Fitting a helical minibinder to a bacterial heme NO binding protein

A site lined with aliphatic and aromatic side chains, with charged groups nearby, poses two problems at once. A binder has to match the shape of the nonpolar surface, and it has to leave polar groups with either a partner or access to water. The target here, a bacterial heme NO binding protein, presented such a site to a 75-residue minibinder. Every structure and every judgment about binding below came from computation rather than experiment.

Target sequence, possibly one domain of the protein: MYGLVNRAIQGLVENQFGTEAWERICTRADIDGGSGFVAMEAYDDAITYALVGAASAELGLDAGTVLESFGEYWTLYTIEEGYGDMLTMMGSTLEEFLDNLDSMHDRIRATMPDLVPPSFEREEQPDGSSILHYRSERAGLAPMVQGLLRGLAKRFDSELEIEHVDSPEPGHDRFRIREVR

Starting binder sequence: NEEDELDEEIEELIERFDDAADEAADEIRELEEEEEEDEDGDELRRRILFFLALFIYFQPWAFALVILRVFRRLQ

Predicted structure:
């Protein structure tokens, strides 16, 4: 895992539970949290596994809660870490951002044909809402998508009504999205 | 057994997303070396931002799979 992920774990924990919780997690995981992580440097995956395991033990959270919280935090974190220019390139509105994310899936398939990445396909509805199709090779990640959508809404100063409509097949979820303001 | 098979499937997906992130990181480094050689800055910047977007796209999913795997083992 790259240090970007481990920095996001630290930021999520410190933001929601405080620095003392992060220190306890690092102690339990036997990791020197004071050194910091370098975002674009690769780290042993064992570090990430140890941090997640220790955070679960210290905080007593379930997988769905952790996934949703991480997804919600991710947009804020990427802006704070200096990736805001990349996010701005993807769009200045929620609709534009989702459409560019959809387009990125096609480019990934053309560039890396052996990879089936998670994809997002937006379908505009006659009533002004959108259906967002989420597809991935592994079921169980829908809570993270809900978190990501809430974080995106905050990025665009929008309030979203988000409804998980259904999962017509494993690895395919549909979300109804309506901007309120 | 079924638990071992699920762990192997999750681990394989994590590796595929990590490999994709490695490829994106390699492209960023290669393009930054070209920028040092004083090439067209606007087009080079757009290419760097594209691979950065791929890197930011793949890493959180690899981590989400780590979360799923860790919590399965705790149950």
């Amino acid at each position: 895992m790259y240090g970007l992920v481990n920095r996001a774990i630290q930021g999520l924990v410190e933001n929601q539970f405080g620095t003392e919780a992060w220190e306890r997690i690092c102690t339990r995981a036997d990791i020197d949290g004071g050194s910091g992580f370098v975002a674009m440097e690769a780290y042993d995956d064992a570090i990430t596994y140890a941090l997640v395991g220790a955070a679960s033990a210290e905080l007593g959270l379930d997988a769905g809660t952790v996934l949703e919280s991480f997804g919600e935090y991710w947009t804020l974190y990427t802006i704070e870490e200096g990736y805001g220019d990349m996010l701005t390139m993807m769009g200045s509105t929620l609709e534009e951002f989702l459409d560019n994310l959809d387009s990125m899936h096609d480019r990934i398939r053309a560039t890396m044909p052996d990879l089936v990445p998670p994809s997002f396909e937006r379908e505009e509805q006659p009533d002004g809402s959108s259906i967002l199709h989420y597809r991935s090779e592994r079921a169980g990640l829908a809570p993270m998508v809900q978190g990501l959508l809430r974080g995106l809404a905050k990025r665009f100063d929008s309030e979203l009504e988000i409804e998980h409509v259904d999962s017509p097949e494993p690895g395919h979820d549909r979300f109804r999205i309506r901007e309120v303001r | 057994n079924e638990e071992d098979e699920l762990d192997e499937e999750i681990e394989e997906l994590i590796e595929r997303f990590d490999d994709a992130a490695d490829e994106a990181a390699d492209e960023i480094r290669e393009l930054e070396e070209e920028e040092e050689e004083d090439e067209d800055g606007d087009e080079l910047r757009r290419r760097i931002l594209f691979f950065l977007a791929l890197f930011i796209y793949f890493q959180p999913w690899a981590f989400a799979l780590v979360i799923l795997r860790v919590f399965r083992r705790l149950q």

The binder's second helix supplied most of the interface, largely through hydrophobic side chains, while its first helix added a mixture of polar and nonpolar contacts. Each design carried one mutation and was compared with the current lead, meaning the best binder up to that point.

R16E, in the first helix, ranked about level with the starting binder, which remained the current lead. The arginine had formed a salt bridge with target E137, and glutamate put a like charge beside that residue instead. Binder A21 also gained contact with target Y2. Tolerance of a full charge reversal suggested that this salt bridge contributed little.

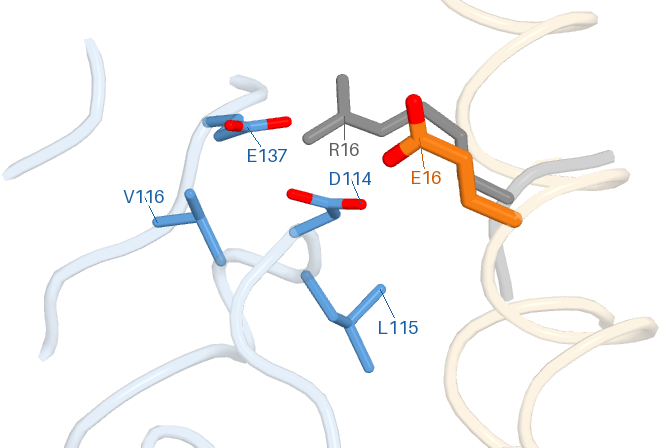
R16E near target D114, L115 and E137, with the old side chain in gray, the new one in orange and target residues in blue. Each close-up shows one of several predicted models, with close polar atoms joined by dashes; some don't hold up in repeat predictions, and the text doesn't count them.

F55L, in the second helix, was predicted to be neutral and was not kept. Leucine lay against target Y2, L4 and M40, just as phenylalanine had. Elsewhere, binder A21 met target Y2 and binder L49 lost target M86. A smaller hydrophobic group apparently covered this patch about as well as the aromatic ring.

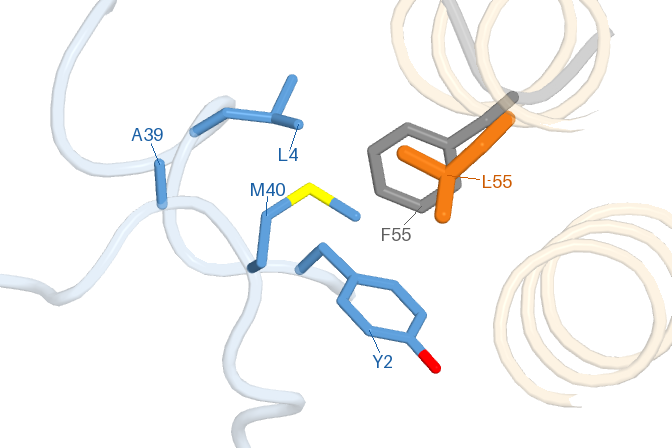
F55L beside target Y2, L4 and M40.

F58R, in the second helix, ranked far lower than the current lead. Phenylalanine had rested among target I108, M112 and L115, all nonpolar. The mutant could not be placed reliably on the target, so its contacts were unknown. A likely cost was stripping water from a charged guanidinium group in a patch that offered it no partner.

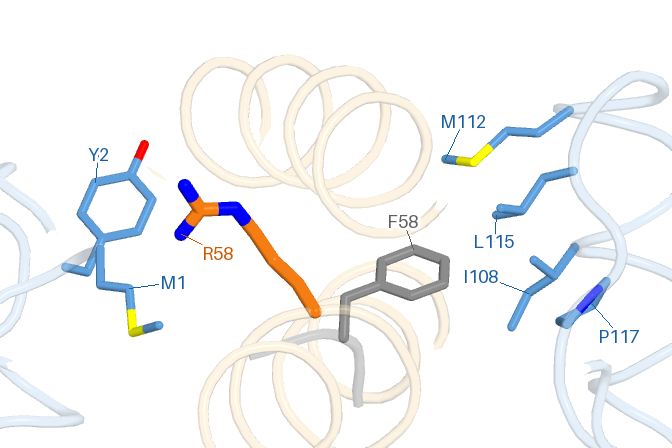
F58R with target I108, M112, L115 and P117.

Farther along the same helix, L65V was computed to be unfavorable. Leucine had touched target R138 and L141, and the valine design gave no trustworthy arrangement of the complex. Valine is shorter and branches next to the backbone, which suits helices less well, so either lost reach or a less stable helix could have been responsible.

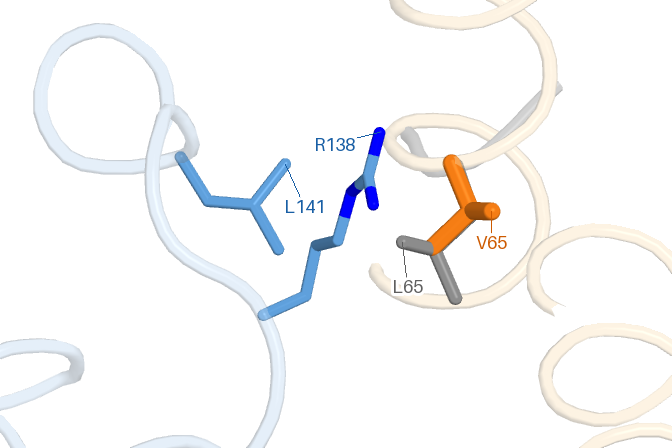
L65V next to target R138 and L141.

L54Y, in the second helix, ranked lower. The leucine had leaned on target I108, but the model of the tyrosine variant was too uncertain to assign contacts. A rigid ring tipped with a hydroxyl may have been too bulky or too polar for a surface that accommodated leucine.

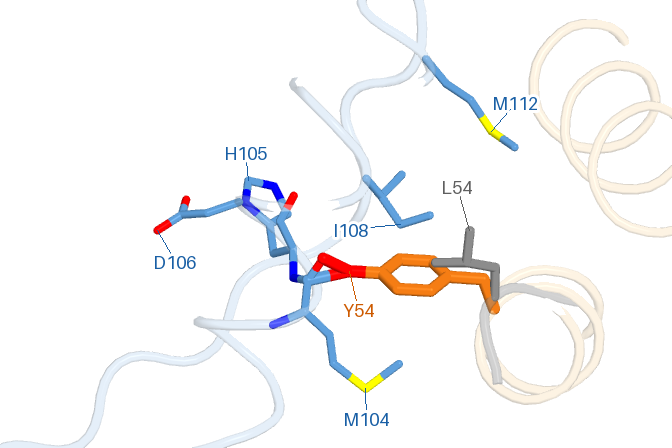
L54Y among target M104, I108 and M112.

D22M, in the first helix, was predicted to be deleterious. Aspartate had both touched target Y2 and formed a hydrogen bond with it, whereas methionine kept only the packing. A new hydrogen bond from binder R29 to the backbone of target M40 did not rescue the design. The polar interaction with the tyrosine seemed to be worth more than added hydrophobic surface.

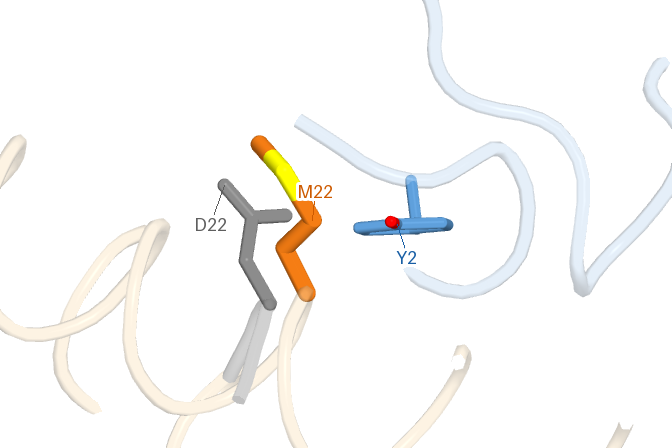
D22M alongside target Y2.

Q59M, in the second helix, was computed to be strongly unfavorable. Glutamine had fitted against target Y2 and V5 while hydrogen bonding to the backbone of Y2. No dependable placement emerged for the mutant. Methionine is similar in length but has no amide, which suggested that a polar group was needed near this stretch of target backbone.

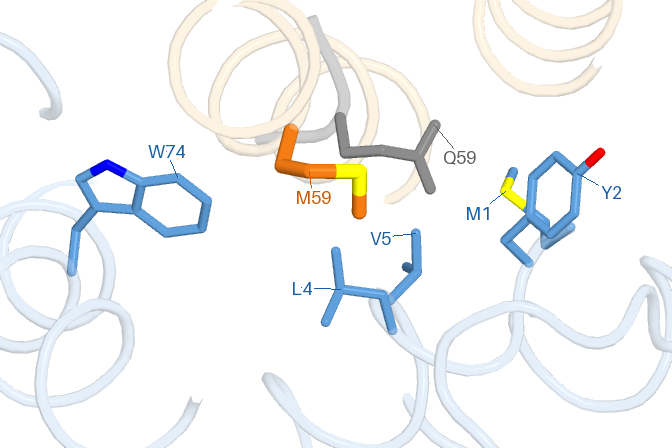
Q59M near target M1, Y2 and V5.

L52Q, in the second helix, ranked higher, and this design replaced the starting binder as the current lead. Glutamine kept leucine's contacts with target Y83 and M86. Binder A21 reached target Y2, binder L49 reached target D85, and binder R29 hydrogen bonded to the backbone of target M40. Binder Q59 lost its hydrogen bond to target Y2, a caution against explaining Q59M by that bond alone. The benefit may have come from these wider adjustments, since the local contacts did not explain it.

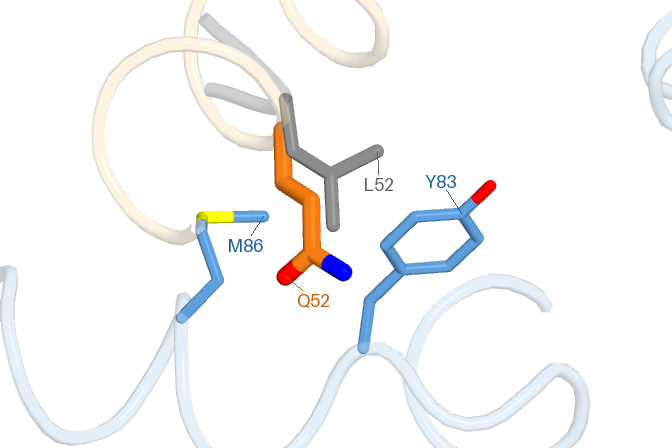
L52Q beside target Y83 and M86.

At the neighboring position, A53L was predicted to be neutral, leaving the current lead unchanged. Alanine had touched only target M86, while leucine also reached M90 and M104, and binder I56 gained a backbone hydrogen bond with target W74. However, binder R45 lost its salt bridge to target D85, binder L49 left the same aspartate, and binder Q52 left target M86. The gains and losses plausibly canceled.

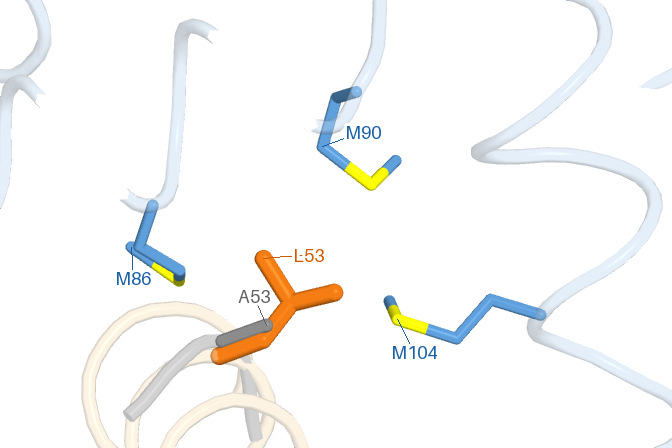
A53L with target M86, M90 and M104.

L68E, late in the second helix, was computed to be favorable and joined L52Q in the current lead. Leucine had lain against target G140 and L141, and glutamate instead formed a salt bridge with target R138. Binder L13 replaced binder I10 against that arginine, and binder L13 and R16 both lost target E137. Binder A53 and I56 picked up target M104 and I79, respectively. Charge pairing appeared to suit this position better than nonpolar contact, although the other shifts may have contributed.

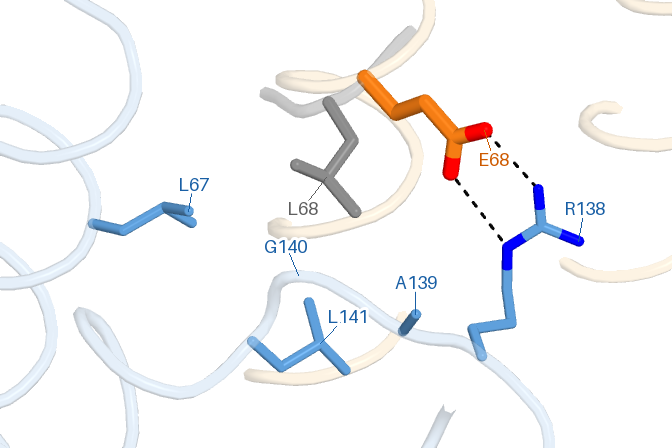
L68E near target R138, G140 and L141.

I56L, in the second helix, ranked far lower and was discarded. Isoleucine had nestled against target W74, I79, Y83 and M86, and leucine retained all of these except M86. Binder I10 and F63 gained contacts with target R138 and T48, respectively. Such modest changes did not account for so large a drop. Because the two side chains are isomers, the position of the branch probably mattered to the fit.

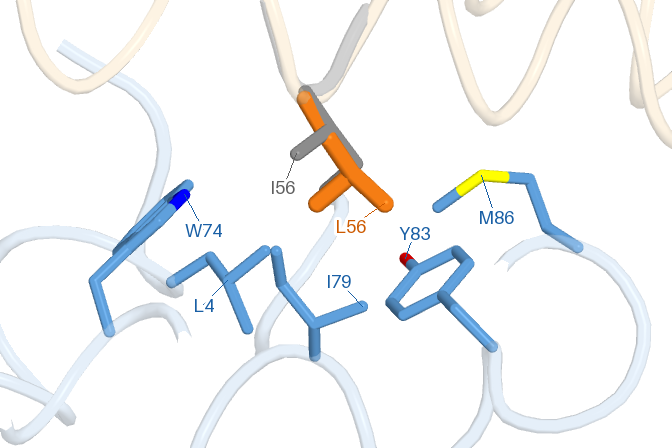
I56L among target W74, I79, Y83 and M86.

Near the end of the second helix, F71S was predicted to be deleterious. The phenyl ring had spanned target S56, L61, D62, A63 and V66, whereas serine only grazed A63. Binder R16 regained its salt bridge with target E137, but that apparently could not make up for uncovering a broad patch of the target.

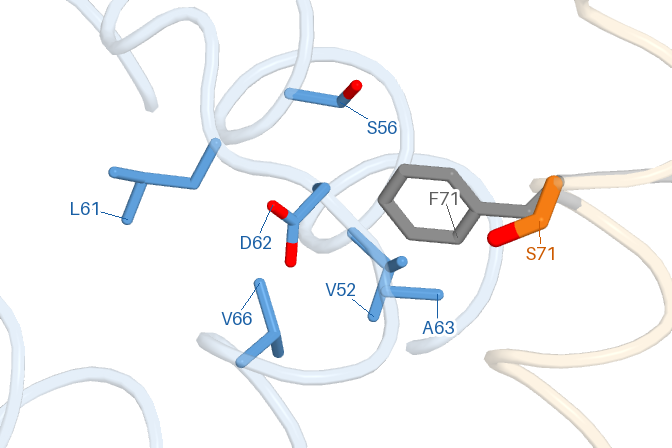
F71S with target S56, L61, D62, A63 and V66.

R45T, early in the second helix, was computed to be highly unfavorable. Arginine had made a salt bridge with target D85, and the short, uncharged threonine found no lasting contact. Nearby packing also shifted: binder F55 gained target L4, binder I56 traded target I79 for T78, and binder P60 lost target M144. The missing charge pair was the likeliest cause. Set beside R16E, this suggested that salt bridges in one interface can differ greatly in value.

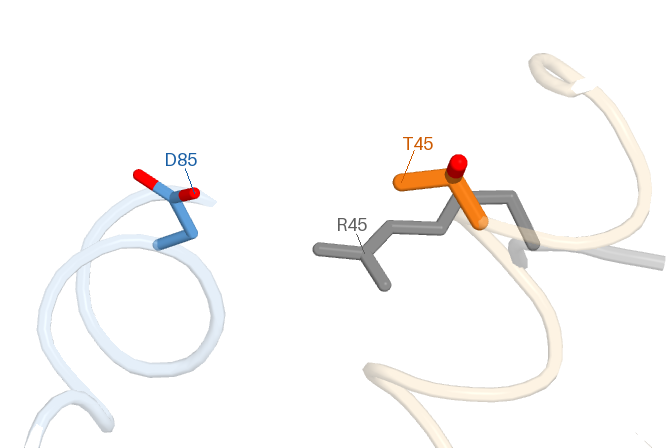
R45T next to target D85.

L54Q returned to a second-helix position tested earlier and ranked lower. In the current lead, leucine sat against target I108 and M112, while glutamine only brushed these and M104. Binder A53 lost target M104, binder I14 gained target Y49, and binder I56 moved from target I79 to T78. Together with L54Y, the result pointed to a preference for a medium-sized, wholly nonpolar side chain.

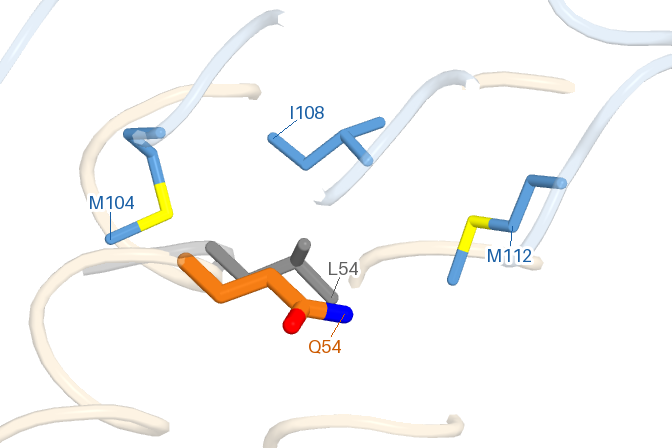
L54Q beside target M104, I108 and M112.

P60L, in the middle of the second helix, was predicted to be beneficial and was carried forward with L52Q and L68E. Proline had touched target W74 and M144. Leucine kept both and extended to F70 and L148. Binder I10, L13 and I56 gained contacts elsewhere, while binder A21, I28 and A53 gave some up. Fuller occupation of this hydrophobic pocket probably helped. Leucine also has the backbone NH that proline lacks, which may have steadied the helix.

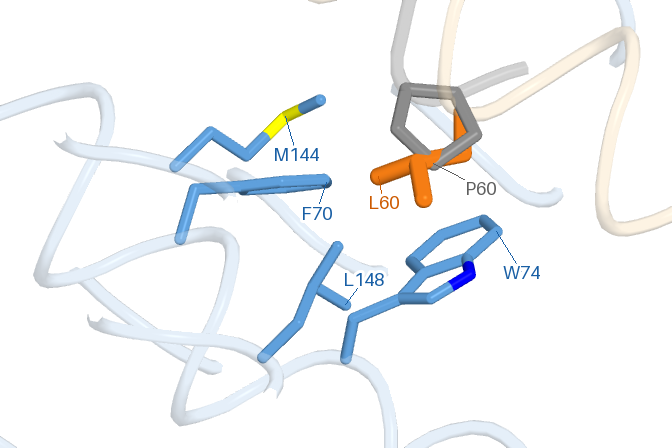
P60L among target F70, W74, M144 and L148.

A20L, in the first helix, left the ranking essentially unchanged and was not adopted. Alanine had touched target L115, and leucine met M112 instead. Binder L13 and F58 also lost target L115, binder I14 gained target Y49, and binder R16 exchanged a hydrogen bond to the backbone of target D114 for a salt bridge with that residue. The added bulk seemed only to redistribute contacts.

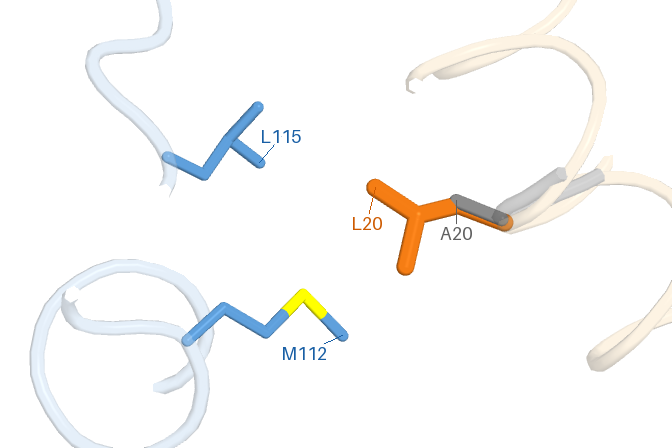
A20L near target M112 and L115.

V66I, in the second helix, was computed to be neutral, so the current lead kept valine. Both side chains contacted target M1, T48 and Y49, and the extra carbon found no new partner. The salt bridge between binder E68 and target R138 disappeared without a clear penalty, which suggested that it was not the whole explanation for L68E.

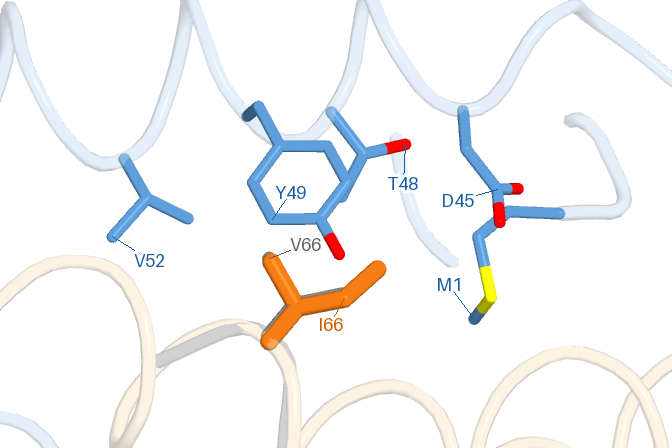
V66I with target M1, T48 and Y49.

The best design overall combined L52Q, P60L and L68E. It ranked far higher than the starting binder, and its interface was predicted with confidence.

Final binder sequence: NEEDELDEEIEELIERFDDAADEAADEIRELEEEEEEDEDGDELRRRILFFQALFIYFQLWAFALVIERVFRRLQ

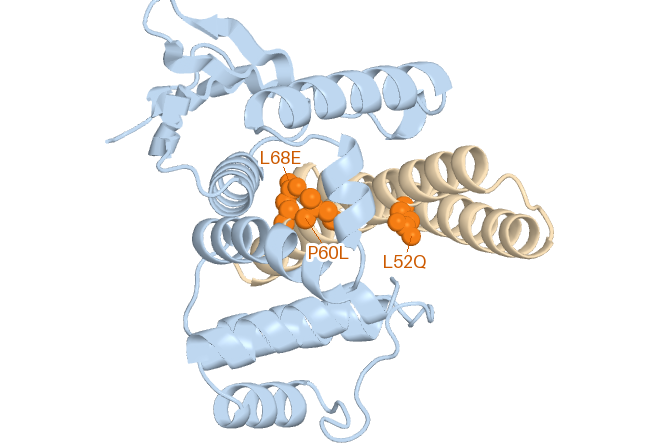
The final complex, with the target in pale blue, the binder in pale orange and the side chains changed by L52Q, P60L and L68E as orange spheres.

The predictions favored a binder whose second helix presented a closely fitted hydrophobic face. That meant leucine at binder position 54 and phenylalanine at 58 around target I108, isoleucine at 56 against target W74, Y83 and M86, and leucine at 60 reaching target F70 and L148. Leucine at binder position 65 and a large ring at 71 were preferred to the smaller residues tried. Binder Y57, W61 and F63 also made broad contacts, but were never varied.

Polar side chains were favored at particular places: binder R45 opposite target D85, binder E68 near target R138, and binder Q52 beside target Y83 and M86. Binder D22 and Q59, both hydrogen bonded to target Y2 in the final model, were each preferred to methionine. Extra bulk at binder positions 20, 53 and 66 brought no predicted gain, and positions 16 and 55 tolerated the changes tried. The predictions argued against putting charged or polar groups into the patch around target I108, removing the polar partners of target Y2 and D85, and assuming that a swap as conservative as isoleucine to leucine would be harmless.